The nanobody discussed here covers a patch of loops and one neighboring helix on a reactive intermediate/imine deaminase from an unclassified Acidobacteriota bacterium. This surface offers exposed backbone, hydrophobic side chains and charged groups. All structures and binding outcomes below come from a predictive model, and none has been measured.

Target sequence: MPFSDAILSGNTLYLAGRLGLDPKTGKAPEQIEEEIKNLLDGEKAVLAQAGMSMDDLVYVQIACTDLALFEKFNPIYKSYFTTKDMPAREFIGAGSLLRGGHFELQAIAVKK

Starting nanobody: EVQLVESGGGLVQAGGSLRLSCVASGITISGRFMAWYRQPPGNERDWVATIDAGLTYYADSVKGRFTVSRDNAKNTLYLQMNSLEPEDTATYYCWDFGGEIWGQGTLVTVSS

Predicted starting complex, target first:
């Protein structure tokens, strides 16, 4: 069954791009750390609906409106994984993102 | 064409319960970032609850009394409202953040 935020094909989950929006407003929160946590909690929740976890990610792409934010993003991001075998990753600059977002994450997961 | 249609409102005594429904057509609601808002008579629209994948969020005034959920097979968003108080009297609206579309609303009146 396809998910609106992901497509499951066999044992591979293709996660659509997600933002870290404030659940009250549907826009980026004022605090960047909150935005990062909302984004990663959302990805974790989508994975869980498919019976997967963050440790099942094999590829991650992050679009970011200001690459100086990498230093704030990276420690929080690492804290969502229990394995040292991190997924392949691309972290790239974008001109802007919807709803005032600073990060958008797209990913692929494979269930073992 | 995307439509959201709310139902289940009515007159209920304080302490009672109601379940509101929001049936979607033209989109698949599975995993979508959606919310319930309410507009008390003569007042502005207030946020009530949000569902995002498997994550749920509630306004402080409704925590422990209201539950947001969805039935993907019926393409329907629900708001279970328990322990209703007169202050819960409002028109309740379903909202899809991605499509930025409102339903028509359903009136809930809670009598003392």
């Amino acid at each position: 069954m396809p998910f609106s935020d992901a497509i499951l094909s066999g044992n591979t989950l293709y996660l659509a791009g997600r933002l870290g929006l404030d659940p009250k407003t549907g826009k980026a929160p004022e605090q960047i750390e909150e935005e990062i946590k909302n984004l990663l909690d959302g990805e974790k929740a989508v994975l869980a609906q498919a019976g997967m976890s963050m440790d099942d990610l094999v590829y991650v792409q992050i679009a970011c409106t200001d690459l100086a934010l990498f230093e704030k993003f990276n420690p929080i991001y690492k804290s969502y994984f229990t394995t040292k075998d991190m997924p392949a990753r691309e972290f790239i600059g974008a001109g802007s993102l919807l709803r005032g977002g600073h990060f958008e994450l797209q990913a692929i997961a494979v269930k073992k | 064409e995307v439509q959201l249609v709310e139902s289940g409102g009515g007159l209920v005594q304080a302490g009672g319960s109601l379940r509101l429904s929001c049936v979607a057509s033209g989109i698949t609601i599975s995993g979508r970032f959606m919310a319930w808002y309410r507009q008390p008579p003569g007042n502005e629209r207030d946020w009530v609850a949000t569902i995002d994948a498997g994550l749920t969020y509630y306004a402080d005034s409704v925590k422990g009394r209201f539950t947001v959920s969805r039935d993907n097979a019926k393409n329907t968003l629900y708001l279970q409202m328990n322990s209703l108080e007169p202050e819960d009297t409002a028109t309740y609206y379903c909202w899809d953040f991605g499509g930025e579309i409102w339903g028509q609303g359903t009136l809930v009146t809670v009598s003392s």

Numbering is sequential along each chain, with no antibody scheme applied. At the start, binder Phe33, Tyr37, Trp47, Thr50, Tyr57 and Phe97 surround the target loop running from Leu21 to Gly26. Binder Ala53 and Leu55 lie against the helix, while binder Asp52 and Glu100 form salt bridges with target Arg18 and Arg99, respectively. Each variant is built on the current lead and compared with it.

## Variant 1: S30D and Y57V

With S30D in CDR1 and Y57V in CDR2, the nanobody is far less likely to bind, by the model. Binder Ser30 had a backbone hydrogen bond to target Ser4, and Tyr57 rested on target Pro23. The variant cannot be placed reliably, so its contacts are unknown and neither mutation can be singled out.

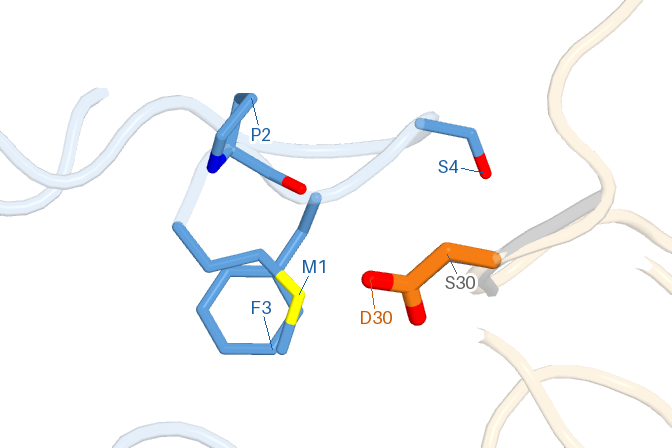
S30D overlaid on the earlier pose near target Met1 to Ser4, with the old side chain gray, the new one orange and target residues blue. The close-ups each come from a single predicted structure, whose polar contacts are dashed; only those that persist from model to model count as bonds in the text.

## Variant 2: D52H and Y57A

The CDR2 pair D52H and Y57A is strongly disfavored by the calculation. It removes both the carboxylate that paired with target Arg18 and the ring that covered target Pro23. Either loss could matter, but there is no trustworthy pose to inspect.

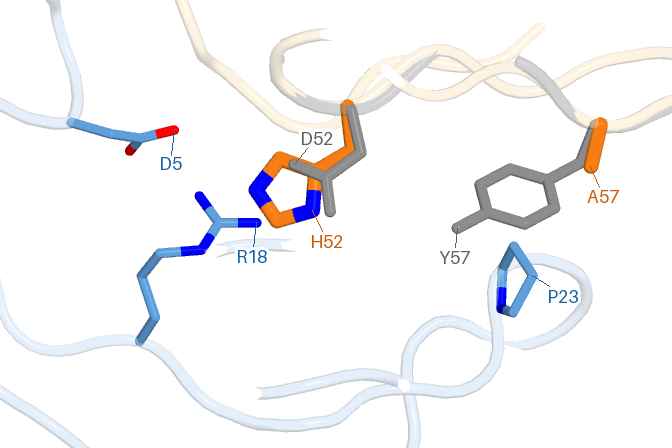
D52H and Y57A overlaid on the earlier pose, with target Asp5, Arg18 and Pro23.

## Variant 3: A53V

A53V in CDR2 makes the modelled interaction stronger. Binder Ala53 reached only Ala45 on the target helix, whereas valine also meets Val46 and Gln49. Its branched side chain probably fills space that alanine left open. This variant becomes the current lead.

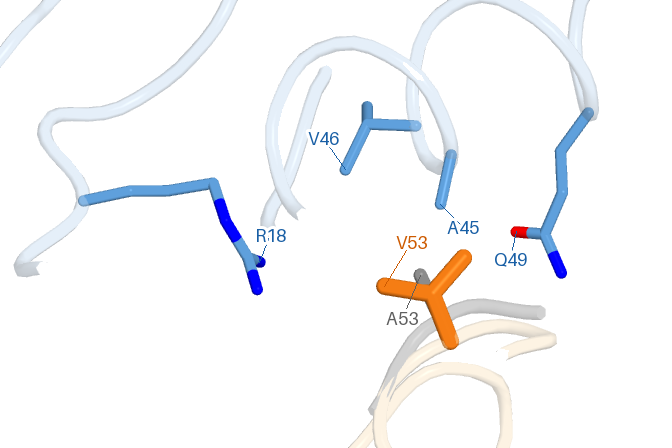
A53V beside target Arg18, Ala45, Val46 and Gln49.

## Variant 4: S30N and D52E

Combining S30N with D52E makes the modelled interaction much weaker. In the current lead, binder Ser30 only grazes target Asp5, while Asp52 holds the salt bridge to target Arg18. Glutamate keeps the charge but is longer, which may spoil the geometry. With a second mutation present and no dependable pose, that remains a guess.

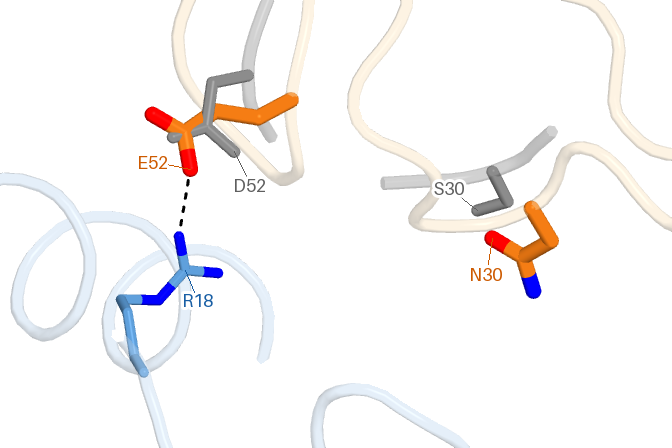
D52E and S30N, shown with target Arg18.

## Variant 5: V53Y and L55H

V53Y and L55H together leave the design far less likely to bind, by the model. Both positions faced the target helix, Val53 at Ala45, Val46 and Gln49, and Leu55 at Asp41 and Ala45. Rings may fit poorly where these aliphatic side chains sat, though the model settles on no clear arrangement.

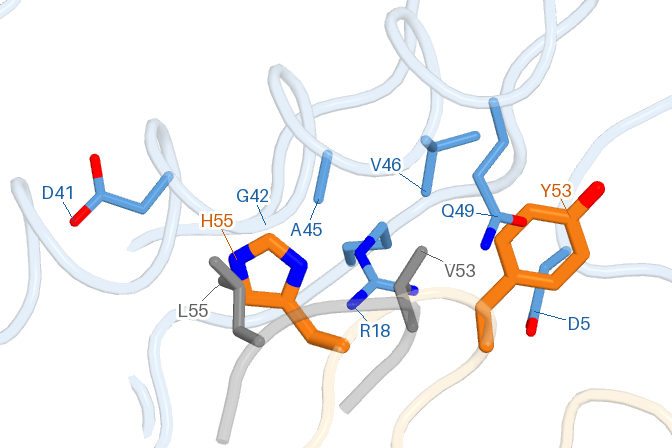
L55H and V53Y with the target helix from Asp41 to Gln49.

## Variant 6: Y57W

Y57W leaves the modelled interaction essentially unchanged. Tryptophan lies on target Pro23 as tyrosine did, suggesting that either aromatic face suits the proline ring. Binder Gly98 gains a backbone hydrogen bond to target Arg99, without evident benefit. The current lead keeps Tyr57.

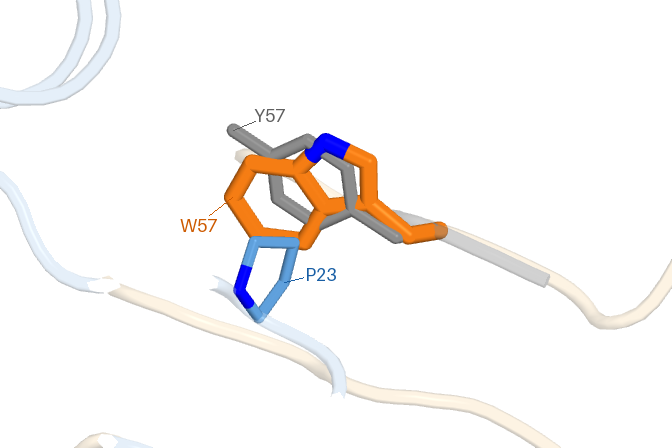
Y57W next to target Pro23.

## Variant 7: G98W

G98W in CDR3 is favored by the calculation. Binder Gly98 hardly reached target Met1 and Arg99. Tryptophan settles against target Leu19, Leu21, Leu98 and Arg99, and makes a backbone hydrogen bond to that arginine. Covering this cluster of leucines with a large ring plausibly explains the gain. Trp98 joins Val53 in the current lead.

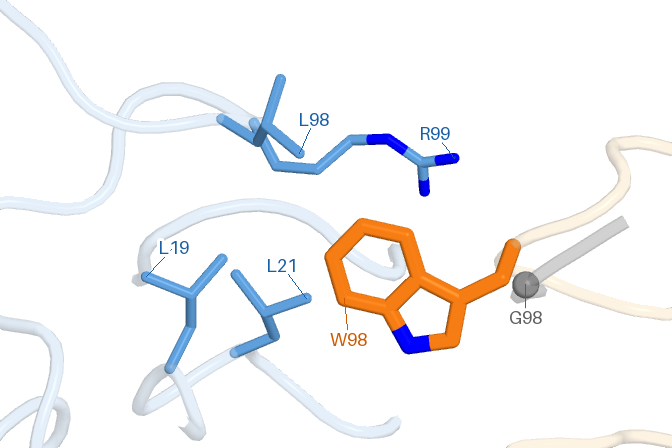
G98W among target Leu19, Leu21, Leu98 and Arg99.

## Variant 8: G31S and W98A

When G31S in CDR1 comes with W98A, the modelled interaction gets weaker. Binder Ser31 contacts target Asp5, which glycine only brushed, and hydrogen bonds to target Gln49. Binder Trp47 also picks up target Pro23. Ala98, however, touches just target Met1, giving up the leucines and the bond to Arg99. That loss seems to outweigh the additions.

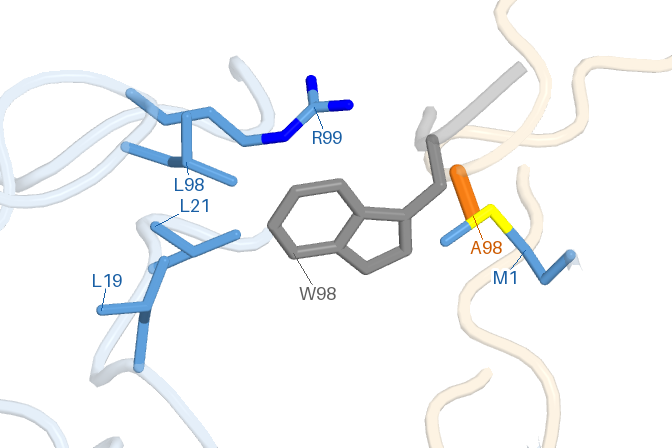
W98A with target Met1, Leu19, Leu21, Leu98 and Arg99.

## Variant 9: V53A

The reversion V53A is disfavored by the calculation. Alanine makes only glancing contact with target Ala45, Val46 and Gln49, where valine sat snugly. The extra methyl groups apparently still matter with binder Trp98 in place, and Val53 stays.

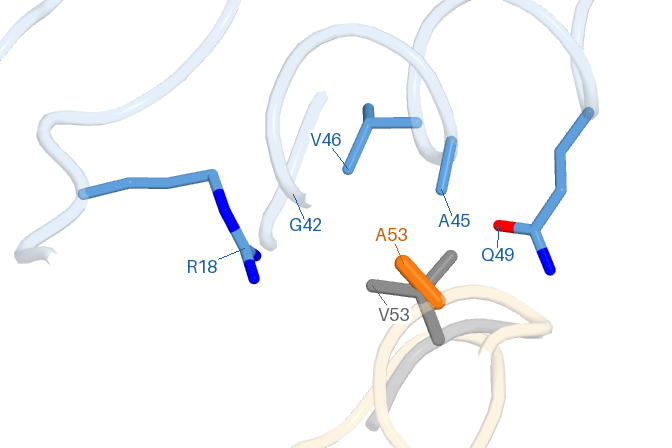
V53A near target Ala45, Val46 and Gln49.

## Variant 10: V53Y

With V53Y alone, the modelled interaction gets much weaker. Tyrosine keeps target Val46 and reaches Asp5, but loses Ala45 and Gln49. Elsewhere, binder Trp98 comes off target Leu19 and Leu21. The ring is probably too large for this site and shifts the nanobody, so a local change costs contacts in another loop.

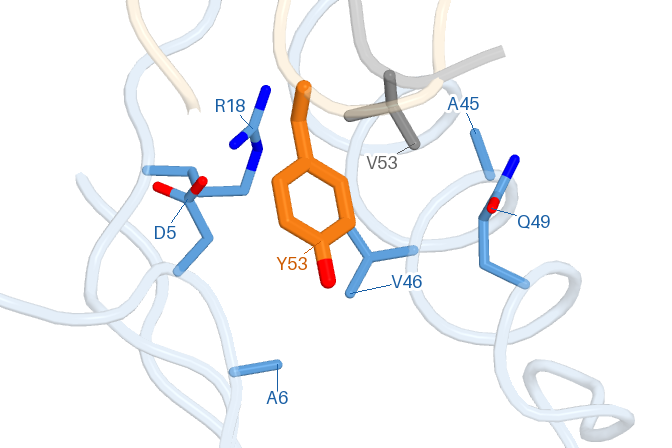
V53Y with target Asp5, Ala45, Val46 and Gln49.

## Variant 11: R32Y and Y57D

R32Y in CDR1 plus Y57D is heavily disfavored by the calculation. Binder Arg32 was at the edge of contact with target Met1, and Tyr57 covered target Pro23. A small charged side chain seems a poor partner for proline, but no reliable complex emerges, and R32Y may contribute too.

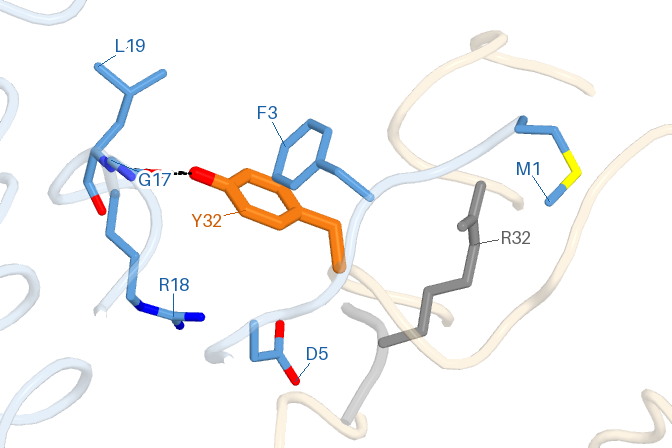
R32Y near target Met1, Phe3, Asp5 and Arg18.

## Variant 12: D52S

D52S makes the nanobody far less likely to bind, by the model. Neutral serine cannot replace the salt bridge from binder Asp52 to target Arg18, and the predicted placement becomes uncertain. Because this mutation stands alone, it gives direct reason to think that the charge pair anchors the interface.

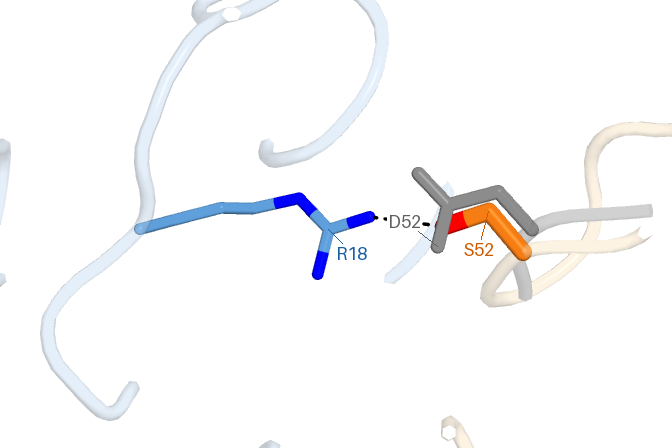
D52S opposite target Arg18.

## Variant 13: W98N

After W98N, the modelled interaction is weaker. Asparagine retains the backbone hydrogen bond to target Arg99 but loses the packing against target Leu19, Leu21, Leu98 and Arg99. The value of tryptophan therefore seems to depend on its broad nonpolar surface.

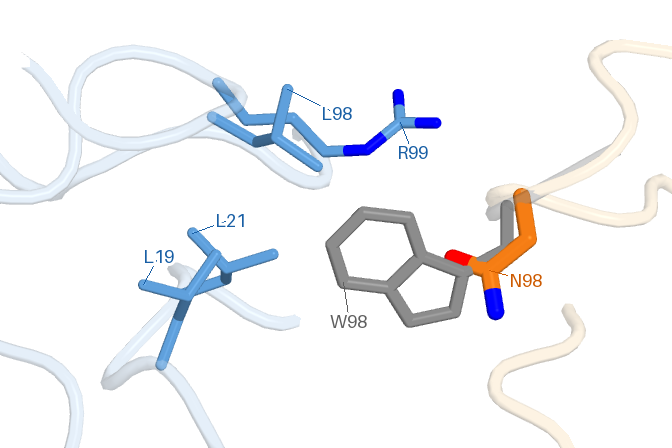
W98N with target Leu19, Leu21, Leu98 and Arg99.

## Variant 14: G31V and Y57L

A design carrying G31V and Y57L is much less likely to bind, by the model. Binder Gly31 skimmed target Asp5, and Tyr57 lay on target Pro23. Valine may crowd a polar spot, or leucine may be a poor substitute for a flat ring. The pose is too uncertain to decide between these explanations.

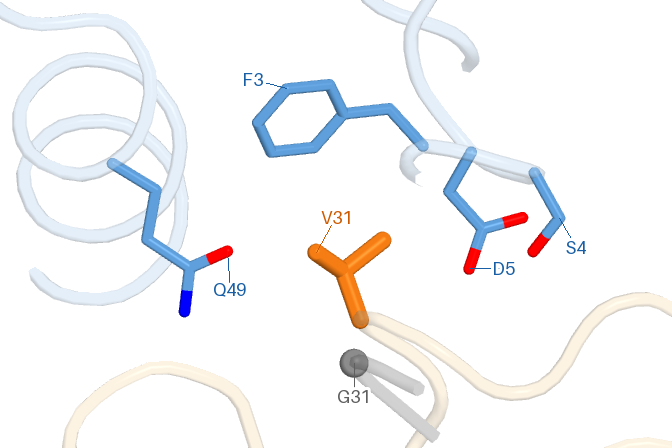
G31V beside target Phe3, Ser4, Asp5 and Gln49.

## Variant 15: F97I

F97I in CDR3 weakens the modelled interaction. Isoleucine keeps target Gly26 and the backbone hydrogen bond to target Arg99, but no longer reaches Thr25. Binder Trp47 gains packing and a hydrogen bond to the backbone at target Pro23, evidently without making up the difference. Phenylalanine likely spans this loop better, and it stays.

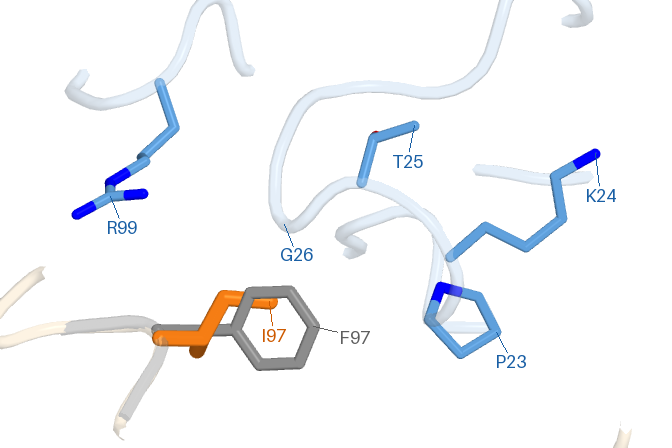
F97I with target Pro23 to Gly26 and Arg99.

## Variant 16: L55V and Y57R

Pairing L55V with Y57R is strongly disfavored by the calculation. The first shortens the side chain that reached target Asp41 and Ala45, and the second replaces the ring on target Pro23 with a flexible, charged chain. No credible pose results, so the contacts cannot show which matters more.

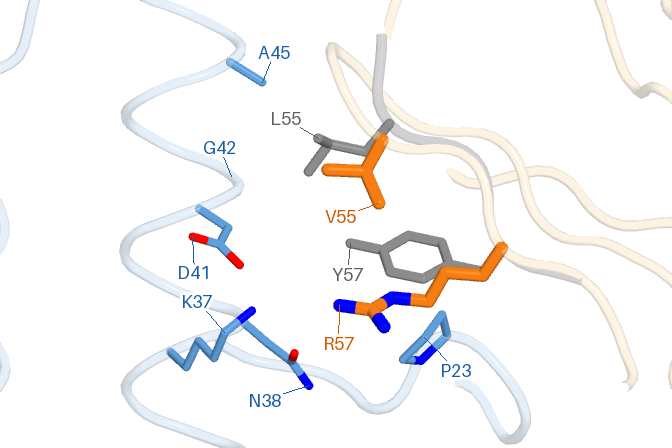
L55V and Y57R overlaid on the earlier pose, with target Pro23, Asp41 and Ala45.

## Variant 17: G31N and Y57W

With G31N and Y57W, the nanobody is more likely to bind, by the model. Where binder Gly31 scarcely met target Asp5, asparagine hydrogen bonds to both target Asp5 and Gln49, as suits an amide that can donate and accept. Binder Trp57 keeps the contact with target Pro23. Y57W alone was neutral on an earlier lead, so Asn31 is the likelier source of the gain, although it was not tested separately. Both mutations are kept.

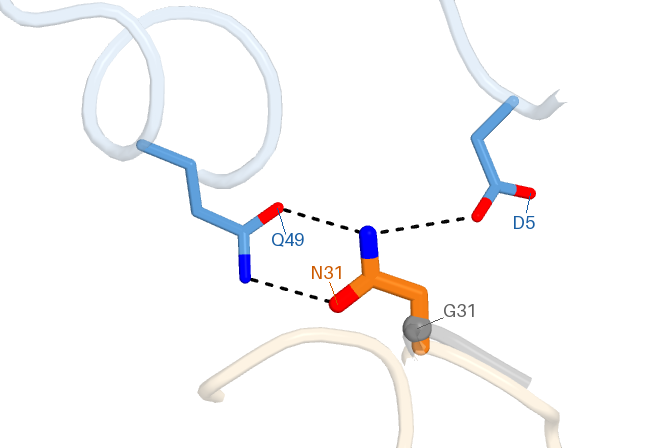
G31N with target Asp5 and Gln49.

## The resulting design

Variant 17 is the best design overall, carrying G31N, A53V, Y57W and G98W. By the model, it is far more likely to bind than the starting nanobody, and its interface is predicted with confidence.

Final sequence: EVQLVESGGGLVQAGGSLRLSCVASGITISNRFMAWYRQPPGNERDWVATIDVGLTWYADSVKGRFTVSRDNAKNTLYLQMNSLEPEDTATYYCWDFWGEIWGQGTLVTVSS

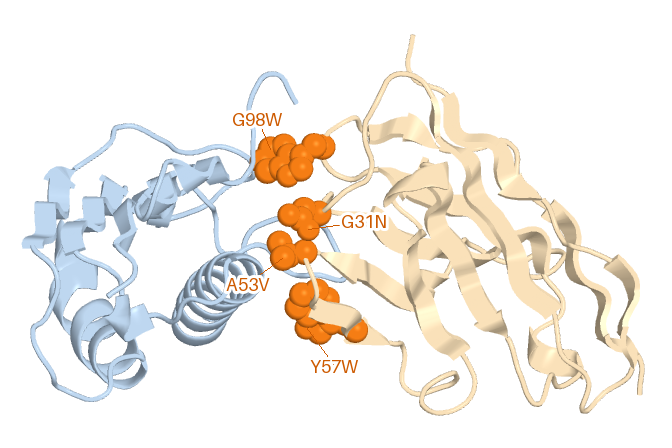
The whole final complex, with the target pale blue, the binder pale orange and side chains that differ from the start as orange spheres.

## What this target wants from a binder

The predictions favor aspartate at binder position 52, facing target Arg18, and a medium-sized hydrophobic residue at 53, where valine does better against the helix than alanine or tyrosine. In CDR3 they favor large aromatics, with Phe97 across target Thr25 and Gly26, and Trp98 over the target's leucine cluster. Asparagine at binder position 31 probably helps by linking target Asp5 and Gln49.

Tyrosine or tryptophan at binder position 57 suits target Pro23. Every nonaromatic replacement there was disfavored, though always alongside another mutation, and the same caveat applies to replacing Leu55. Binder Phe33, Tyr37, Trp47 and Thr50 hold the target's Pro23 loop, and Glu100 pairs with target Arg99, but none of these was varied.

The calculations argue most clearly against removing the charge at binder position 52, shrinking or greatly enlarging 53, and trading the rings at 97 or 98 for smaller side chains.